# Fitting a nanobody to the surface of CutA

How can a binder cover greasy side chains while accommodating the acidic ones beside them? That is the problem at this site on CutA, a divalent-cation tolerance protein from Myxococcota, where aromatic rings lie among glutamates. Burying a ring is generally favorable, but stripping water from a charge is costly unless a partner replaces it.

The target sequence is: MSEPGLRVLLCTAPAEVAPTLARQLLEARLIACANLLPGARALYWWEGELQDEEEVLMLMETPSERAAEAIAALEQAHPYEVPKILGLDPHAVNGPYLEWLRTVTRASAG

The starting nanobody is: QVQLVESGGGLVQAGGSLRLSCAVSGRTLSKLNMGWFRQAPGKEREFVAGIFWNLGVTYVADSAKGRFTISRDNAKNSVYLQMDSLKPEDTALYYCAAVRPRHPQSTRSPKAFDYWGQGTQVTVSS

The two are predicted to dock like this:
Amino acid sequence: MSEPGLRVLLCTAPAEVAPTLARQLLEARLIACANLLPGARALYWWEGELQDEEEVLMLMETPSERAAEAIAALEQAHPYEVPKILGLDPHAVNGPYLEWLRTVTRASAG
Amino acid sequence: QVQLVESGGGLVQAGGSLRLSCAVSGRTLSKLNMGWFRQAPGKEREFVAGIFWNLGVTYVADSAKGRFTISRDNAKNSVYLQMDSLKPEDTALYYCAAVRPRHPQSTRSPKAFDYWGQGTQVTVSS
């Protein structure tokens, strides 16, 4: 059987919004941790013009079985119409972190 | 089209309070980030406060922290700026602005906002 592993989620967001997004997911037990890395520059084409804007990169982890739910929650709460939300499968993870991650992302009592 | 009409400006003495209103027509507040900007004579338009459409997260300029609060009422298609502890340096023409946030963009630059009202004057006497 393929054991449920860990999914890393990357999402970019305005600096003003990123902490609120992270708190909502943490309070819903959908992610174990969010690291908010400021100073990400978003360079991309939009409607024929090259954009250059600053964002916060959100680095998050969740058990693989919660990832779809976490992505949906991020998308619904995100201020952009086309948010960047990427899921990555890490090759390896240290055991104590995975055990802790599963503990803090269990839906309590419910 | 989106149209923005500000009201609530006036003359107030230092330490007083005013509440500015911005009526939005043509579209609902849902899906518009809103902001307040101001322009004193001889100066460039500067950011005062903003509110995101989706989460209702608010943010304010450093000069306004603790004194100004932005809020919205979707039922009335209106955005408000509550200004407390007013100072003479707050004297300016205050503009309501809006943008549909389809992609990353500055949250504080006038260039990032597509729709603008005509402005309402706030004058703070000492």

Residues are numbered sequentially along each chain, without an antibody numbering scheme. All structures and outcomes here are computed, and none has been confirmed by experiment.

The binder starts with its CDR2 loop against the target's helices and adjoining loops, while CDR3 reaches across to the strands. Each trial is compared with the parent sequence, meaning the best design so far.

## 1. What happens when F52E puts an acid in CDR2?

Predicted binding is essentially unchanged, and the parent sequence stays. The binder's Phe52 rests against the target's Pro14, Glu16 and Pro79. Glutamate keeps Pro79 and trades the others for Val17, which suggests that the ring is not essential in this design.

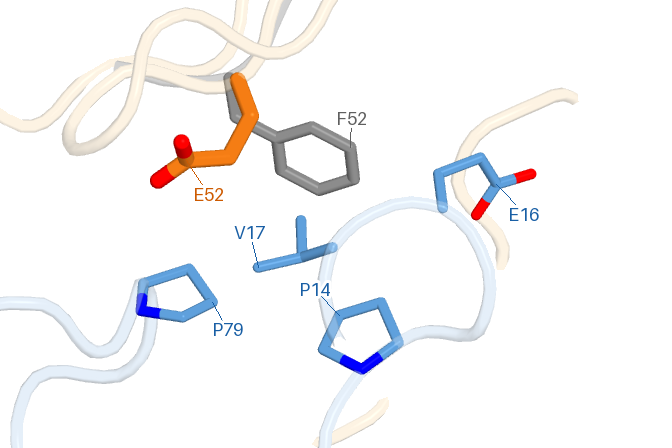
The F52E swap near target Pro14, Glu16, Val17 and Pro79, with the old side chain gray, the new one orange and target residues blue. The close-ups each come from a single predicted structure, whose polar contacts are dashed; the discussion ignores those that don't recur across predictions.

## 2. How do P101L and H103F fare together in CDR3?

Predicted binding is improved, and both swaps are carried forward. Leu101 keeps proline's backbone hydrogen bond to the target's Glu81 and adds packing against Tyr80. Phe103 gives up histidine's hydrogen bonds to the target's Tyr44 and Trp46, but still lies against both and reaches Val82.

Elsewhere, the binder's Lys31 gains hydrogen bonds to the target backbone, while Trp53 and Thr107 lose theirs to the target. Better nonpolar coverage is a plausible explanation, though neither swap can be credited alone.

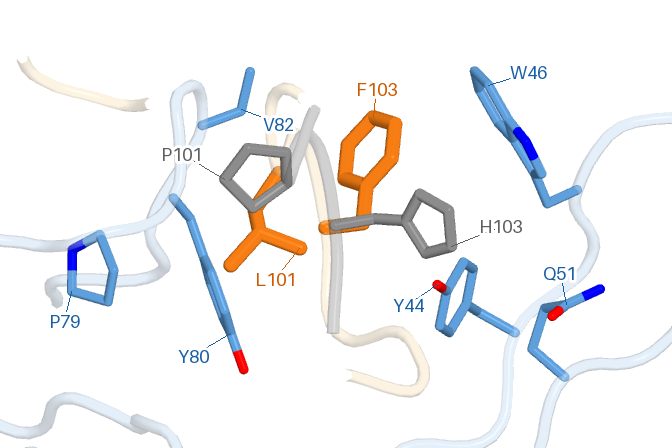
H103F and P101L beside target Tyr44, Trp46, Tyr80 and Val82.

## 3. What do P104H and Q105L bring to the target's strands?

The pair comes out behind in the prediction and is dropped. His104 retains most of proline's contacts and adds a hydrogen bond to the target's Glu55. Leu105 packs against the target's Trp46, where glutamine made little contact with anything. These apparent gains do not explain the result, although histidine may be too bulky for its place.

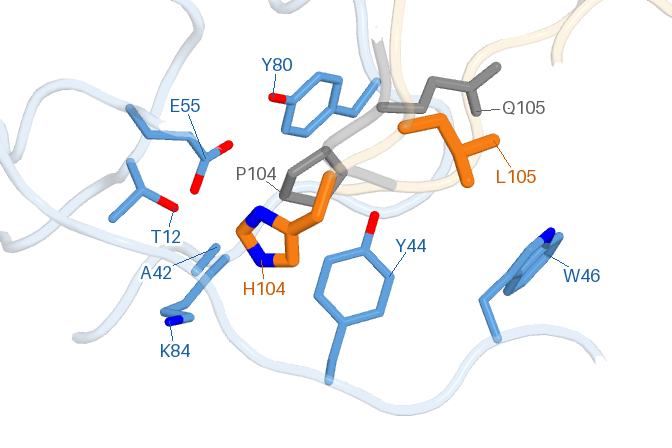
P104H and Q105L near target Ala42, Tyr44, Trp46, Glu55 and Tyr80.

## 4. Where do R102S and Q105H lead?

Predicted binding is reduced, so neither is kept. The binder's Arg102 forms a salt bridge with the target's Glu81 and a backbone hydrogen bond with Val82, and serine loses both. His105 only grazes the target, as glutamine did. The losses at 102 are the likelier cause, but the swaps are not separated.

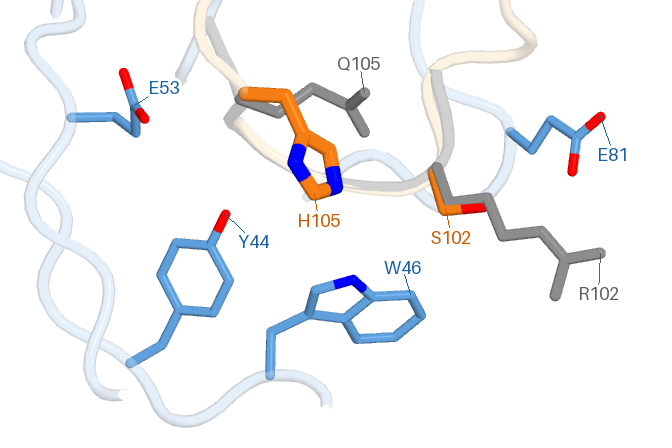
R102S and Q105H with target Tyr44, Trp46, Glu53 and Glu81.

## 5. What does T107K do near an acid?

The swap is predicted to be harmless, with no gain, and the parent sequence stands. The binder's Thr107 only brushes the target's Glu16. Lysine settles against Pro14 and forms no salt bridge, a reminder that nearby opposite charges need not pair.

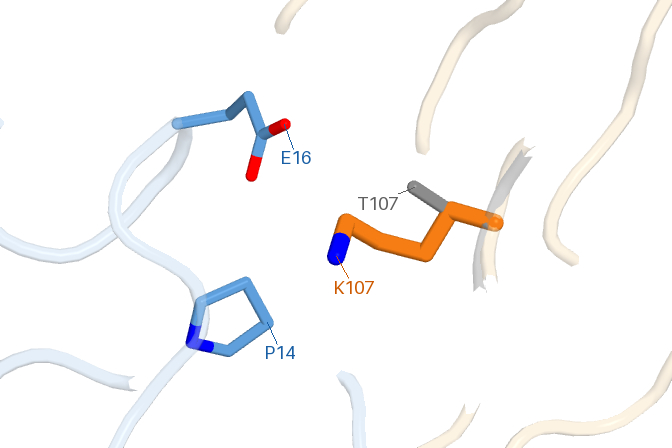
T107K beside target Pro14 and Glu16.

## 6. What follows from trimming a side chain with P104A?

Predicted binding is improved, and Ala104 joins the parent sequence. Alanine gives up proline's contacts with the target's Ala42 and Glu53, but still touches Tyr44, Glu55 and Tyr80 and keeps the backbone hydrogen bond to Tyr44. Meanwhile, the binder's Phe103 gains contact with the target's Tyr80 and Lys84. A smaller, less constrained residue may let its neighbor settle more closely.

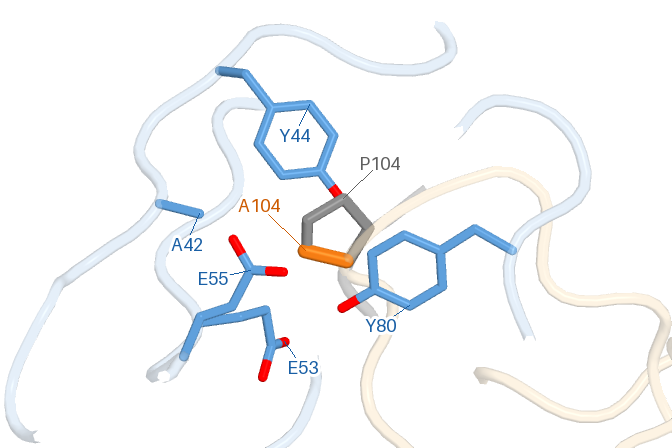
P104A among target Ala42, Tyr44, Glu53, Glu55 and Tyr80.

## 7. How does the binder respond to N33V and R102P?

It comes out ahead in the prediction, and both swaps stay. Position 33, in CDR1, has no lasting target contact before or after. Pro102 loses arginine's packing against the target's Glu81 but preserves the Trp46 contact and the backbone hydrogen bond to Val82. The contacts offer no clear explanation: proline might stiffen the loop, or valine might act indirectly.

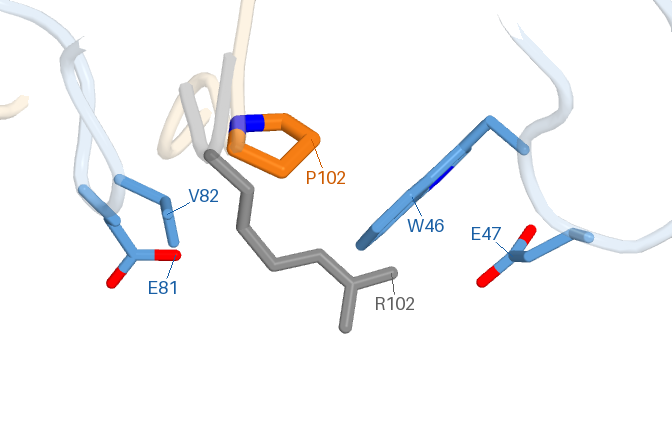
R102P near target Trp46, Glu47, Glu81 and Val82.

## 8. What comes of pairing M34V with T107H?

The pair is predicted to be helpful and enters the parent sequence. Neither residue at CDR1 position 34 makes steady contact with the target. His107 packs against the target's Pro14 and Glu16 and hydrogen-bonds to the acid that threonine hardly reached. The binder's Gln105 also gains a backbone hydrogen bond to the target's Tyr44 and contact with Trp46.

A ring that can both pack and donate a hydrogen bond seems suited to this spot, though Val34 may contribute too.

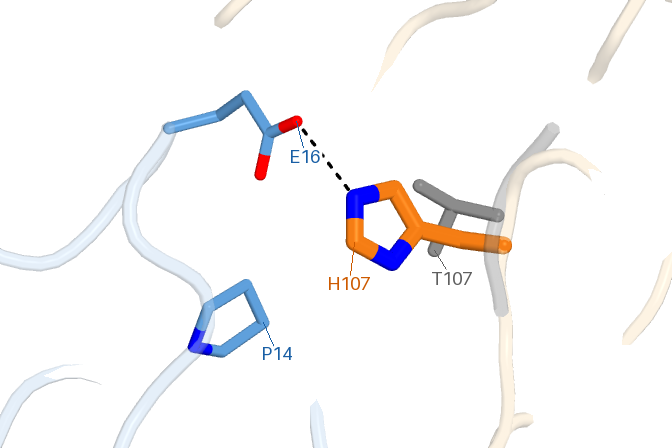
T107H next to target Pro14 and Glu16.

## 9. What is the effect of enlarging two residues with F103W and S106K?

Predicted binding is sharply reduced, and both are discarded. Trp103 touches the target's Tyr44 and Trp46 but loses phenylalanine's contacts with Tyr80 and Lys84. Where serine barely met the target, Lys106 packs against Trp46, hydrogen-bonds to Gln51 and forms a salt bridge with Glu53.

However, the binder's Ala104 loses its backbone hydrogen bond to the target's Tyr44. The added bulk may displace the loop at a cost that the new polar contacts cannot repay.

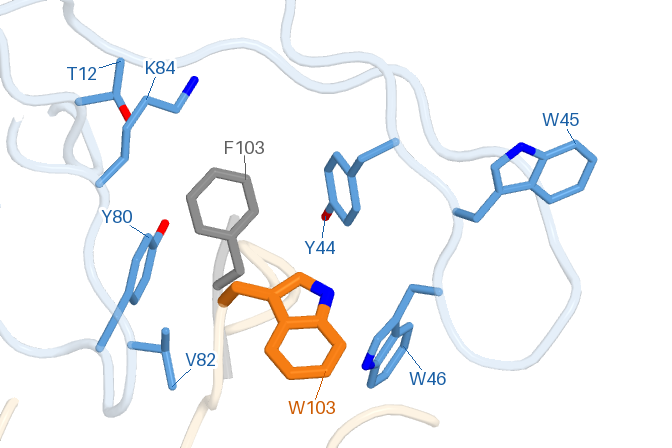
F103W with target Tyr44, Trp46, Tyr80, Val82 and Lys84.

## 10. How do R100D and F103L affect the interface?

Together they are predicted to be harmful and are left behind. The binder's Arg100 lies against the target's Glu81, so aspartate brings like charges close together. Leu103 touches the target's Tyr44, Trp46 and Val82 but leaves Tyr80 and Lys84. Repulsion, loss of the flat ring, or both could be responsible.

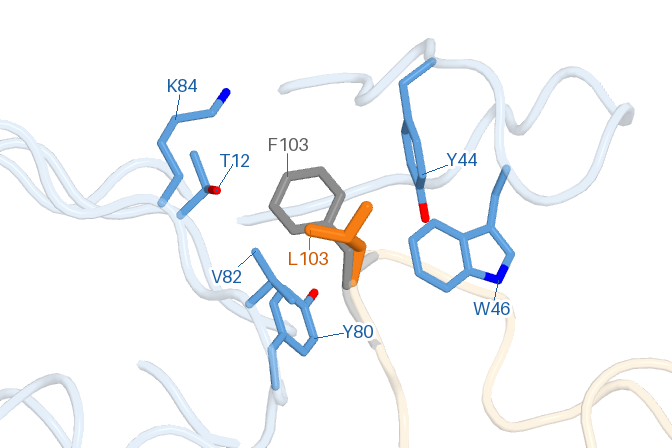
F103L near target Tyr44, Trp46, Tyr80, Val82 and Lys84.

## 11. What happens with F52M in CDR2 and S106P in CDR3?

The design comes out behind in the prediction, and the parent sequence remains. Met52 meets the same target residues as phenylalanine: Pro14, Val17 and Pro79. Pro106 presses more closely than serine against the target's Glu53, while the binder's Gln105 loses its backbone hydrogen bond to Tyr44. That may reflect a disturbed CDR3, although methionine cannot be ruled out.

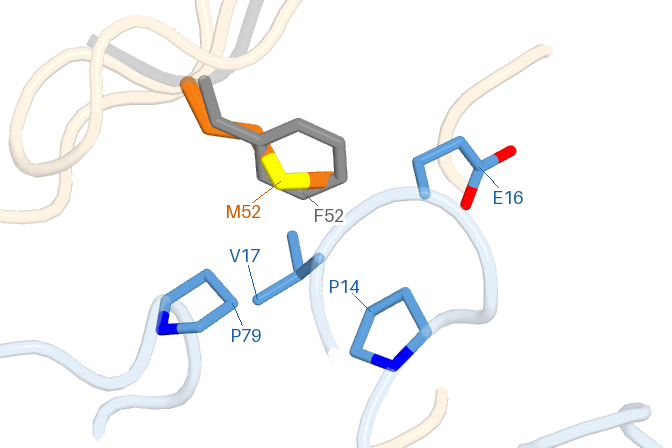
F52M beside target Pro14, Glu16, Val17 and Pro79.

## 12. How does the loop take P102A and A104L?

Predicted binding is greatly reduced, so neither is retained. Ala102 keeps the backbone hydrogen bond to the target's Val82 but loses proline's contact with Trp46. Leu104 adds the target's Ala42 to alanine's contacts, yet the binder's Phe103 comes away from the target's Tyr80 and Lys84. Crowding at 104 would fit the histidine and proline results, though the swap at 102 may share the cost.

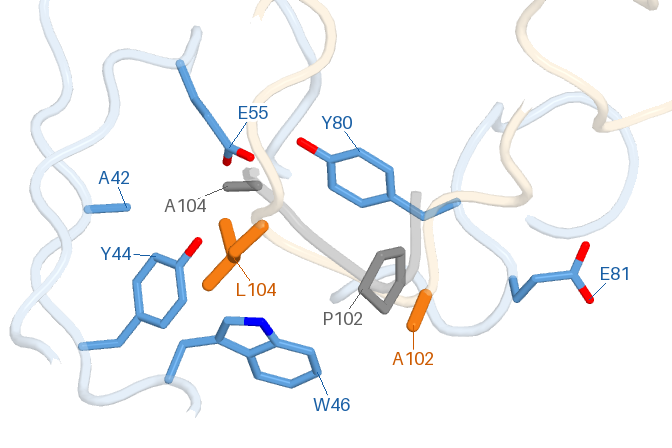
A104L and P102A among target Ala42, Tyr44, Trp46, Glu55 and Tyr80.

## 13. What difference do P102G and Q105R make?

Predicted binding is about unchanged, and the parent sequence is kept. Gly102 loses contact with the target's Trp46 but makes backbone hydrogen bonds to Glu81 and Val82. Arg105 reproduces glutamine's contacts with the target's Tyr44 and Trp46. Unless the swaps offset each other, backbone bonding may matter more at 102 than proline's rigidity.

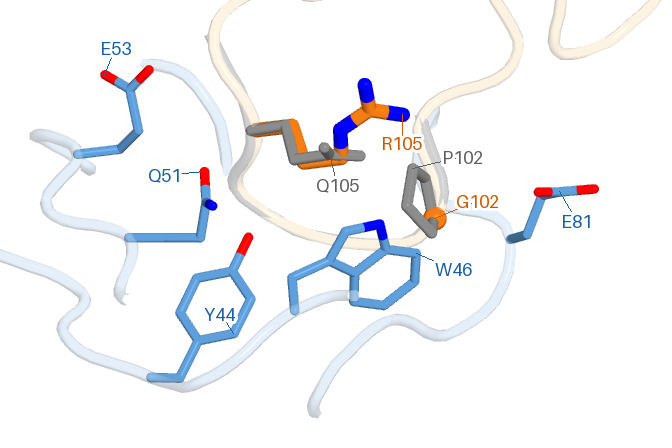
Q105R and P102G near target Tyr44, Trp46, Glu53 and Glu81.

## 14. What if A104P restores the original residue?

The swap is predicted to be harmful, and alanine stays. Proline regains the target's Ala42 and Glu53, but the binder's Phe103 shifts from the target's Tyr80 and Lys84 toward Trp46 and Val82. This mirrors trial 6 and supports the inference that position 104 influences how the neighboring ring sits.

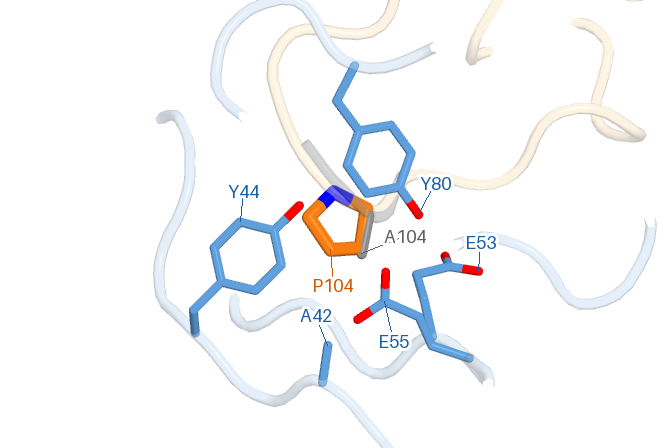
A104P with target Ala42, Tyr44, Glu53, Glu55 and Tyr80.

## 15. How much does Q105M matter?

Predicted binding is practically unchanged, so glutamine remains. Met105 keeps the contact with the target's Trp46 but lacks the backbone hydrogen bond to Tyr44. That bond appears dispensable, so its loss alone is unlikely to explain other setbacks.

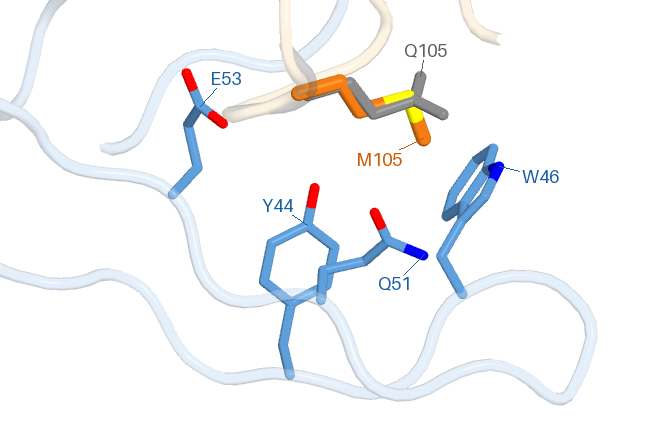
Q105M beside target Tyr44, Trp46, Gln51 and Glu53.

## 16. What do F52W and S106N produce?

They come out behind in the prediction and are not adopted. Trp52 keeps phenylalanine's contacts and adds packing and a hydrogen bond with the target's Glu16. Asn106, like serine, only skims the target's Glu53. In CDR3, the binder's Leu101 loses contact with the target's Tyr80, and Ala104 no longer packs against Tyr44. A local gain may be upsetting the wider fit, but either swap could be the cause.

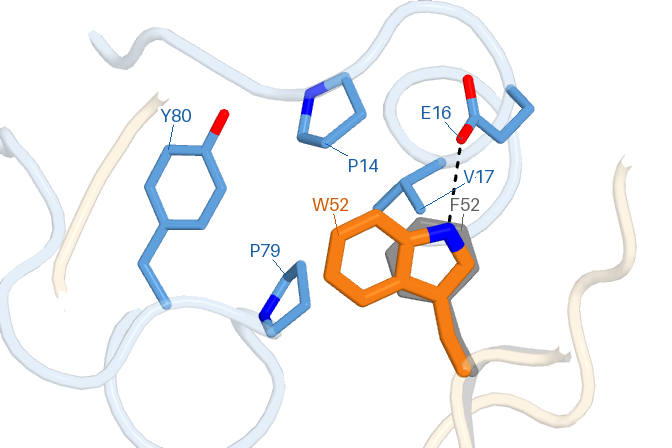
F52W near target Pro14, Glu16, Val17, Pro79 and Tyr80.

## What this target asks of a binder

The best design comes from trial 8 and carries N33V, M34V, P101L, R102P, H103F, P104A and T107H. Its predicted binding is greatly improved over the start, and its interface is modelled with confidence.

Its sequence is: QVQLVESGGGLVQAGGSLRLSCAVSGRTLSKLVVGWFRQAPGKEREFVAGIFWNLGVTYVADSAKGRFTISRDNAKNSVYLQMDSLKPEDTALYYCAAVRLPFAQSHRSPKAFDYWGQGTQVTVSS

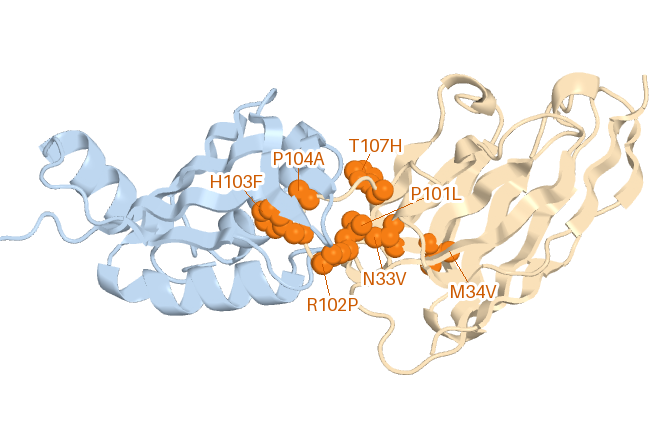
The final complex, with the target pale blue, the binder pale orange and side chains that differ from the start shown as orange spheres.

The predictions favor a compact, largely nonpolar CDR3 stretch over the target's Tyr44, Trp46 and Tyr80. The binder's Leu101 and Pro102 pack there while hydrogen-bonding to the backbone of the target's Glu81 and Val82. Phenylalanine is preferred at binder position 103, with a small residue at 104, where the advantage of alanine over proline is the best isolated result. Position 105 tolerates glutamine, methionine or, alongside Gly102, arginine.

Around this core, the binder's Phe52, Leu55 and Val57 cover the target's helices and nearby prolines, and Lys31 hydrogen-bonds to the target backbone. The binder's His107 and Arg108 supply a hydrogen bond and a salt bridge to the target's Glu16.

The predictions discourage bulk at 104, tryptophan or leucine at 103, an acid at 100 facing the target's Glu81, and replacing Ser106, although these warnings come from paired swaps. Overall, they favor side chains that let the whole loop sit well, even when a larger one would touch more of the target.